# A nanobody interface on a bacterial stress-response A/B barrel protein

The target, a bacterial stress-response A/B barrel domain-containing protein, has the sequence: MSHHLVQILLPLFDNQHEPLPGELHEQVKAKLTHEFGGVTAYVQAPAEGRWKDAGDETRDEMVMYEAVVDELDPAWWAQYRIVLMSHFQQKDIMVRALPILRL

The starting nanobody has the sequence: QVQLVESGGGLVQAGGSLRLSCAASGSISPYAFMGWYRQAPGKQRELVAAIHFAGSTYYADSVKGRFTLSRDNAKNTVYLQMNSLKPEDTAVYYCNVLERRIYWGQGTQVTVSS

The site is mainly helical and draws on two stretches of the target, one carrying Q27, K31, H34 and E35, the other W76, Q79, Y80, V83 and H87. Residues are numbered sequentially along each chain, without an antibody scheme. All structures and outcomes here are model predictions, and none has been tested by experiment. Each candidate is made from the running best and compared with it, and mutations always refer to the binder.

## CDR3 near target E35

Evaluation of R100H places its predicted binding level with the starting design. Histidine keeps this CDR3 position's backbone hydrogen bond to target W76 and adds hydrogen bonds to target E35. These bring no clear advantage, and the starting design remains the running best.

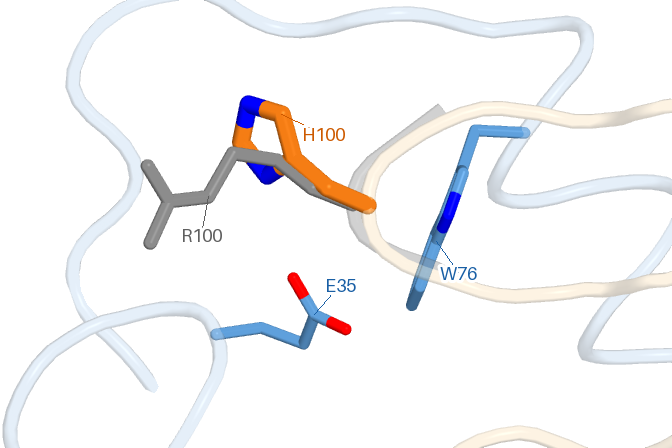
R100H beside target E35 and W76, with the old side chain in gray, the new one in orange and target residues in blue. Each close-up shows one of several predicted models, with close polar atoms joined by dashes; some don't hold up in repeat predictions, and the text doesn't count them.

For A32S+E99S, the predicted effect on binding is strongly favorable. Position 32 still only grazes target K31, and position 99 keeps its backbone bond to target W76. Elsewhere, binder Y31, L47 and Y58 gain packing against target K31, I82 and S86, respectively. Removing a negative charge near target E35 may help the loop settle, although neither mutation is tested alone. Both are carried forward.

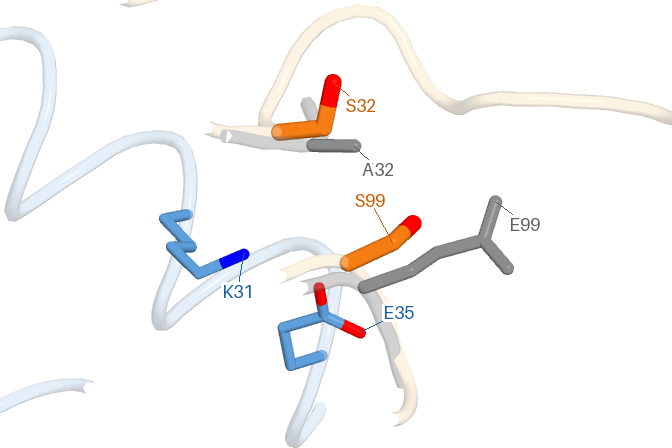
E99S and A32S with target K31 and E35.

With N96A+R100M, the computed verdict is strongly unfavorable, and the binder cannot be placed reliably on the target. In the running best, N96 lightly touches target Q79, while R100 forms a salt bridge with target E35 and a hydrogen bond to target H34. Methionine cannot supply that charge, but the loss of asparagine may matter too.

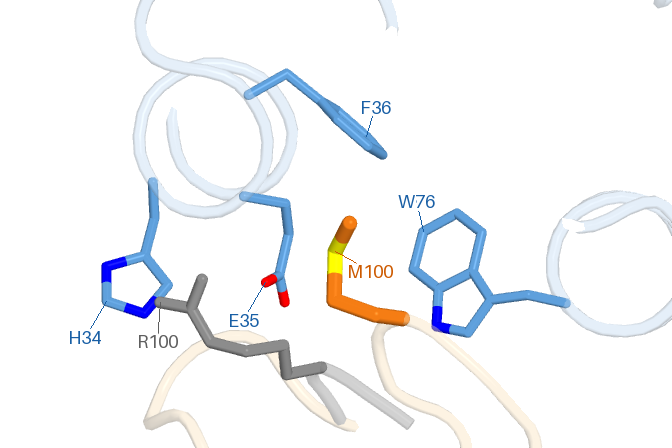
R100M laid onto the earlier design's pose, with target H34, E35, F36 and W76.

## The three loops across the helical face

S56L+Y58Q+L98A probably impairs binding severely, and no dependable binding mode emerges. The mutations replace the hydrogen bond from S56 to target Q27, the ring of Y58 against target S86, and the leucine lying on target W76, Q79 and Y80. Alanine would plausibly leave a cavity over that largely aromatic patch, though the three effects cannot be separated.

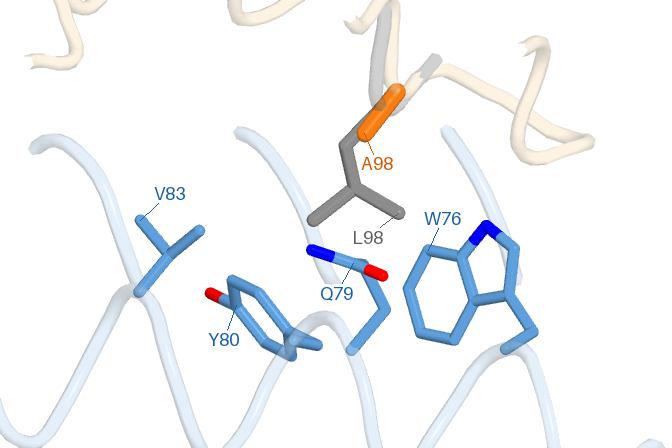
L98A laid onto the earlier design's pose, with target W76, Q79, Y80 and V83.

Computationally, the binder carrying Y31Q+S56K binds far less well than the running best. Glutamine retains the tyrosine's contacts with target A30, K31 and H34, but lysine gives up the hydrogen bond to target Q27 and scarcely reaches it. The salt bridge from binder R100 to target E35 also disappears. Either mutation could be responsible.

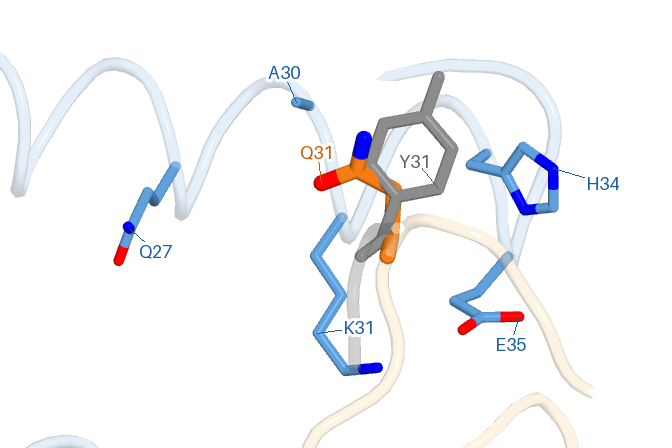
Y31Q with target Q27, A30, K31, H34 and E35.

The Y31R+F33W change is predicted to hurt binding greatly, leaving the complex without a trustworthy arrangement. Binder F33 normally rests against target Y80, V83 and H87, where tryptophan may be too bulky. Arginine meanwhile brings a positive charge close to target K31.

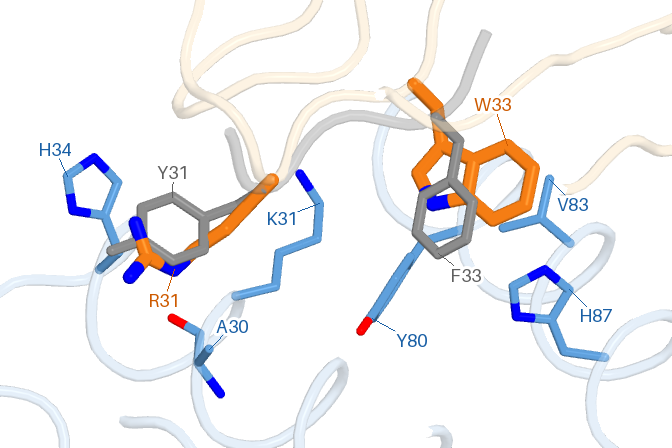
Y31R and F33W with target A30, K31, H34, Y80, V83 and H87.

Modelling places Y31R+L98I+S99K far below the running best, again without a reliable pose. Two positive charges now sit near target K31, and isoleucine branches closer to the backbone than the leucine that fitted against target W76 and Y80. Charge and shape are both plausible causes.

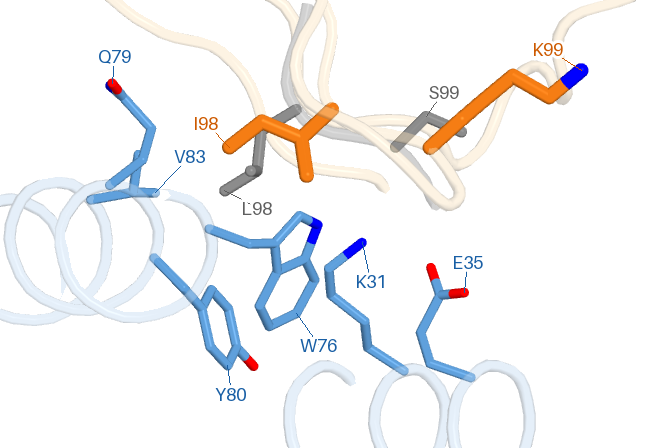
L98I and S99K laid onto the earlier design's pose, with target K31, E35, W76, Q79, Y80 and V83.

For S56L alone, the expected effect on binding is favorable. This CDR2 position exchanges a hydrogen bond to target Q27 for packing against the ring of target H87, and framework residues Y37 and L47 gain contact with target Q79. The added nonpolar contact appears to outweigh the losses, which include the salt bridge from binder R100 to target E35. S56L joins the running best, and its result suggests that the other mutations caused the drop in S56L+Y58Q+L98A.

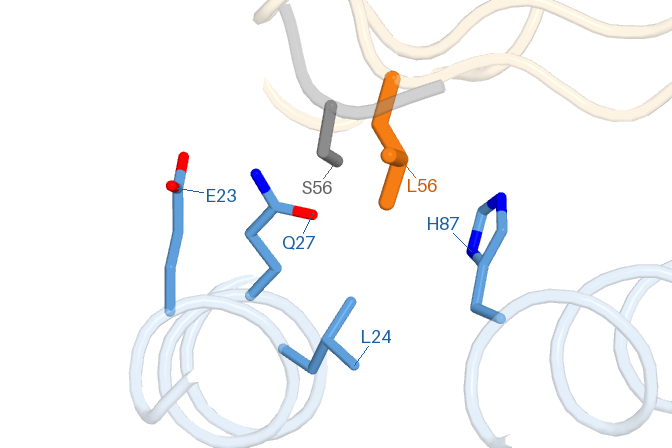
S56L with target E23, L24, Q27 and H87.

## CDR3 around target W76 and Q79

Turning to N96L+R100Y, the predicted verdict is strongly unfavorable, and the model finds no convincing placement. Binder N96 now hydrogen-bonds to target Q79, which a leucine side chain cannot do, and tyrosine replaces an arginine bonded to target E35. As before, positions 96 and 100 change together, so their contributions remain unresolved.

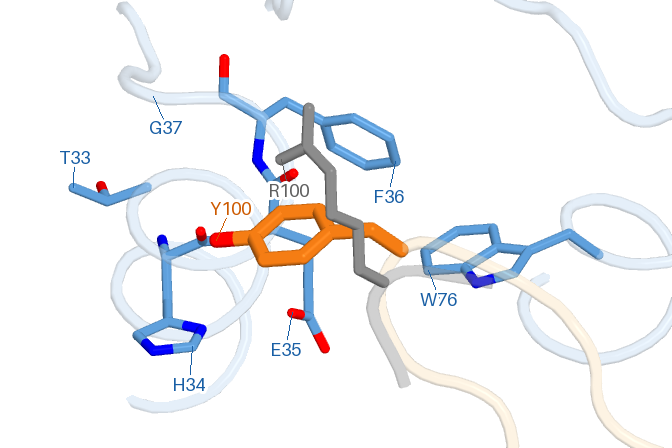
R100Y laid onto the earlier design's pose, with target T33, H34, E35, F36, G37 and W76.

S99Y probably weakens binding by a large margin. The backbone hydrogen bond to target W76 is lost, and the new ring only brushes target H34, E35 and W76. This position seems to serve through its main chain, which a bulky side chain may push out of place.

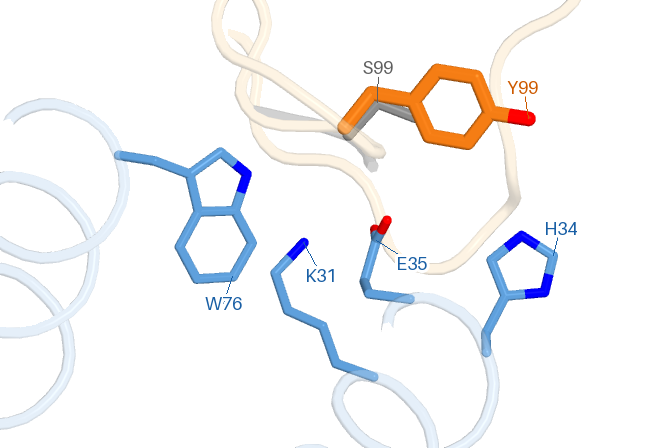
S99Y with target K31, H34, E35 and W76.

In the computation, the binder carrying I102V fares far worse than the running best. Valine still lies against target W76 and also meets target Q79, so local contacts do not explain the result. Farther away, binder L56 and T57 lose their hold on target H87, and binder L47 leaves target Q79. Removing a single methyl group may therefore shift how the whole nanobody sits.

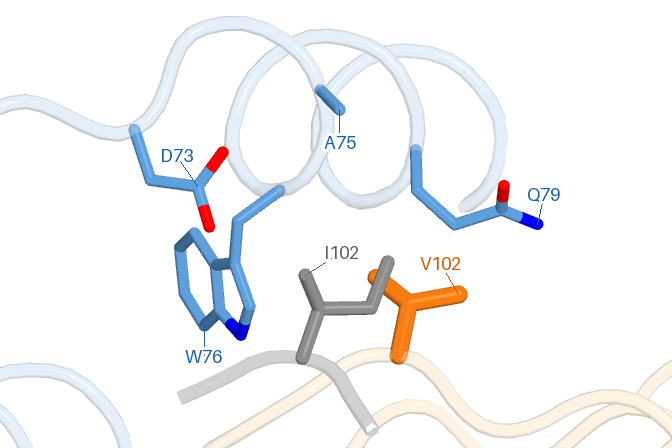
I102V with target D73, A75, W76 and Q79.

The Y31T+L98W change is expected to hurt binding badly, and its pose is uncertain. Threonine offers less surface than tyrosine to target A30 and H34, while tryptophan may overfill the space beside target W76, Q79 and Y80. Smaller, differently branched and larger residues at position 98 have each accompanied an unreliable pose, though always alongside other mutations.

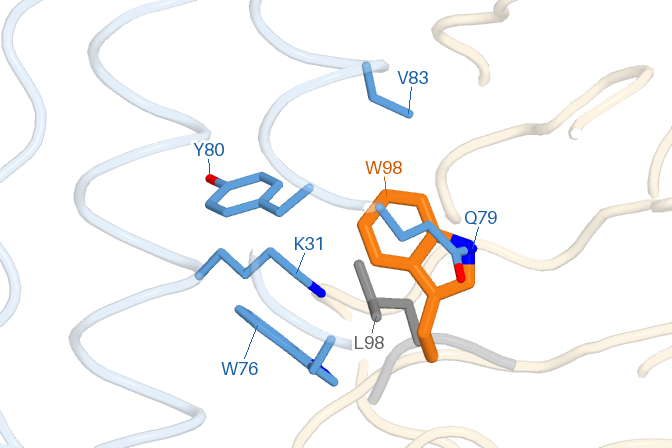
L98W with target K31, W76, Q79, Y80 and V83.

## The flanks at target H34 and H87

Evaluation of S32H+A50H+R100S puts its predicted binding below the running best. Binder H32 remains marginal to the interface, and S100 still hydrogen-bonds to target E35. Binder H50 reaches target V83 and hydrogen-bonds to target H87, but binder L56 loses H87 and binder L47 loses target Q79 and I82. The larger residue at position 50 may gain its contacts at its neighbors' expense.

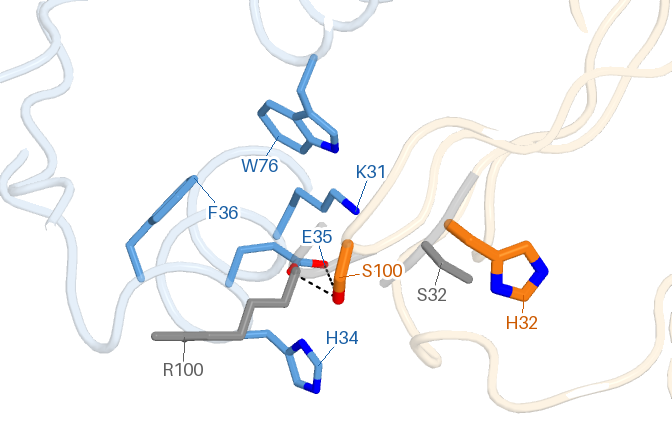
R100S and S32H with target K31, H34, E35, F36 and W76.

For S29L+R100S+I102L, the modelled effect on binding is strongly unfavorable. Binder L29 finds no lasting partner, and S100 loses the arginine's bonds to target E35. Binder L102 touches target A75 and Q79 as well as W76, yet the backbone bond from binder T57 to target H87 disappears. The pattern resembles I102V, although it cannot be assigned to one mutation here.

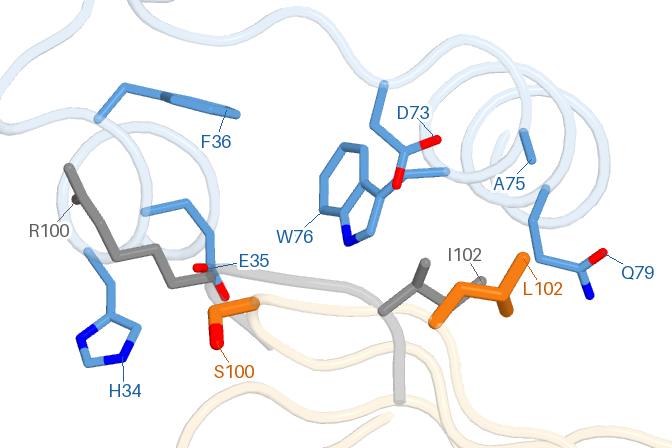
I102L and R100S with target H34, E35, F36, D73, A75, W76 and Q79.

With Y31F+S99H, the computed verdict is unfavorable. Phenylalanine preserves the contacts with target A30, K31 and H34, histidine keeps the backbone bond to target W76, and binder R100 even gains a salt bridge with target D70. The contacts do not account for the decline, which could reflect the missing hydroxyl at position 31 or the extra bulk at 99.

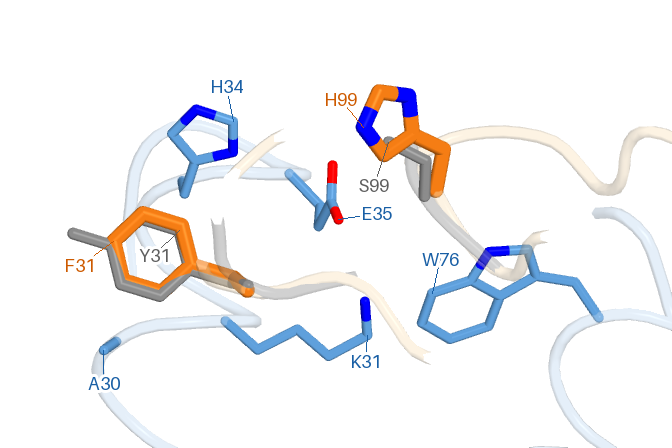
Y31F and S99H with target A30, K31, H34, E35 and W76.

## CDR1 and CDR2 around target Q27 and K31

F33Y+A50Q+H52I probably makes little difference to binding. Binder Y33 hydrogen-bonds to target Q27 but leaves target H87, which binder Q50 and I52 now contact. In exchange, framework Y37 and L47 lose their packing on target Q79. Gains and losses appear to cancel, and the running best is unchanged.

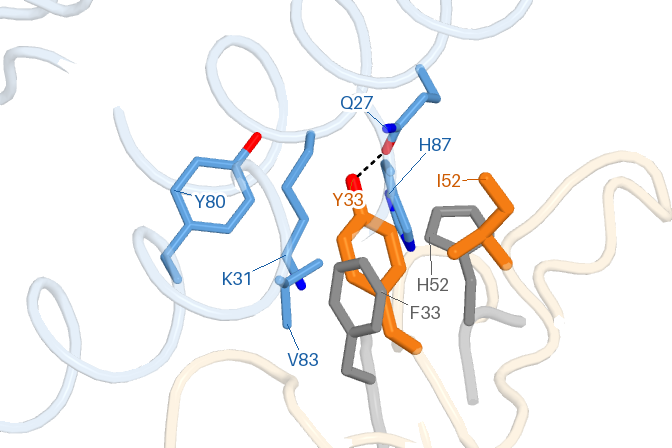
F33Y and H52I with target Q27, K31, Y80, V83 and H87.

Computationally, the binder carrying Y31R alone binds less well than the running best. Arginine keeps the contacts with target A30, K31 and H34, while binder F33 slips off target H87. A flexible cation may suit this surface less than the tyrosine ring does. The pose survives, which suggests that the accompanying mutations contributed to its loss in the earlier Y31R candidates.

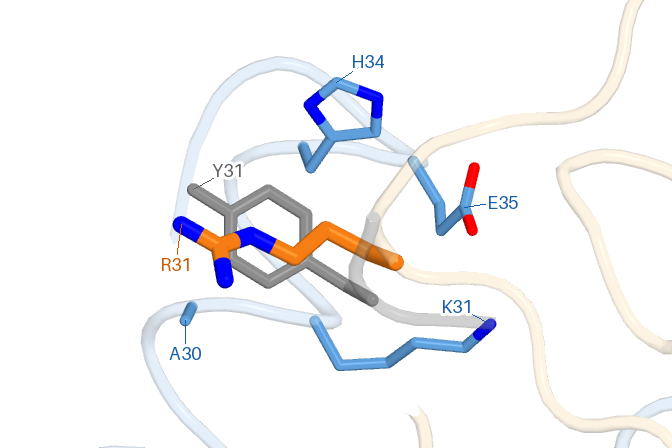
Y31R with target A30, K31, H34 and E35.

The S29T+F33D+H52N change is predicted to help binding. Aspartate gives up the phenylalanine's packing on target Y80, V83 and H87 but forms a salt bridge with target K31. Asparagine turns a packing contact with target Q27 into a hydrogen bond, and binder F53 and A54 also settle against Q27. Binder T29 only skims target E35. The new polar pairings are a plausible source of the gain, though no mutation is isolated. All three are carried forward.

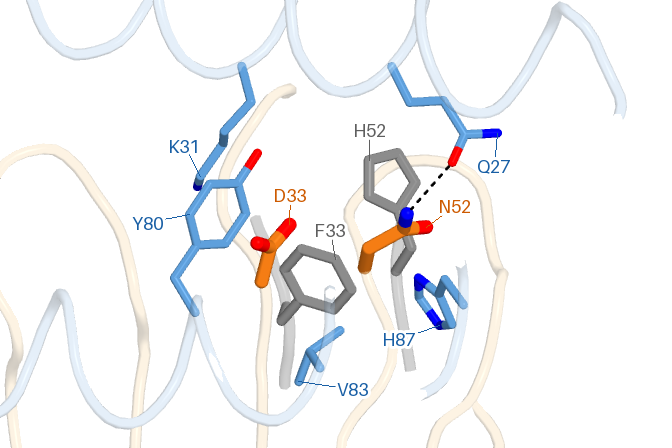
F33D and H52N with target Q27, K31, Y80, V83 and H87.

Modelling places the reversion L56S below the running best. Serine recovers its hydrogen bond to target Q27 but abandons target H87, and framework packing on target Q79 and I82 is lost. This mirrors S56L, so the predicted preference for leucine holds in both backgrounds, and L56 is retained.

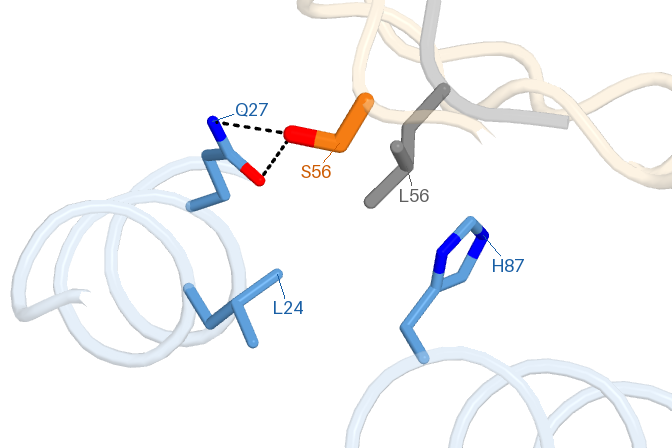
L56S with target L24, Q27 and H87.

## The assembled interface

The best design overall carries S29T+A32S+F33D+H52N+S56L+E99S. It is predicted to bind far better than the starting nanobody, and its interface is modelled with confidence.

Its sequence is: QVQLVESGGGLVQAGGSLRLSCAASGSITPYSDMGWYRQAPGKQRELVAAINFAGLTYYADSVKGRFTLSRDNAKNTVYLQMNSLKPEDTAVYYCNVLSRRIYWGQGTQVTVSS

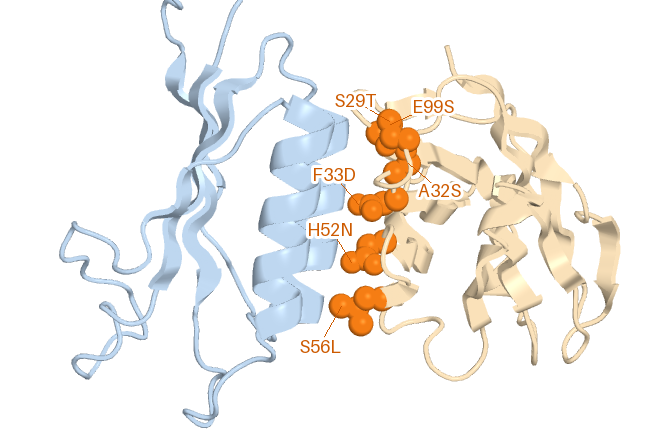
The whole final complex, with the target in pale blue, the binder in pale orange and side chains that differ from the start as orange spheres.

## What the target wants from a binder

The predictions favor closely fitted aliphatic side chains against the target's rings. Binder L98 covers target W76, Q79 and Y80, binder I102 adjoins W76, and binder L56 rests on target H87. Single mutations support leucine over serine at 56 and isoleucine over valine at 102, whereas the case for L98 rests on combinations. Binder Y37 and N96 hydrogen-bond to target Q79, and binder L47 and Y58 extend the packing to target I82, V83 and S86.

Along the other helical stretch, the predictions favor tyrosine at binder position 31, against target A30 and H34. They also favor aspartate at 33 for target K31 and asparagine at 52 for target Q27, with the qualification that these arrive together with S29T. Position 99 appears to need a small residue that leaves its backbone free to bond to target W76. Binder R100 and R101 face the acidic edge formed by target E35, D70 and E71, although histidine at 100 is tolerated in the starting background.

The predictions argue against bulk at 99, arginine at 31, shortening I102 and, less directly, reshaping L98 or removing the amide of N96. They also give little reason to value a new contact for its own sake, since several candidates gain one while loosening the hold on target Q79 or H87, with no improvement in predicted binding.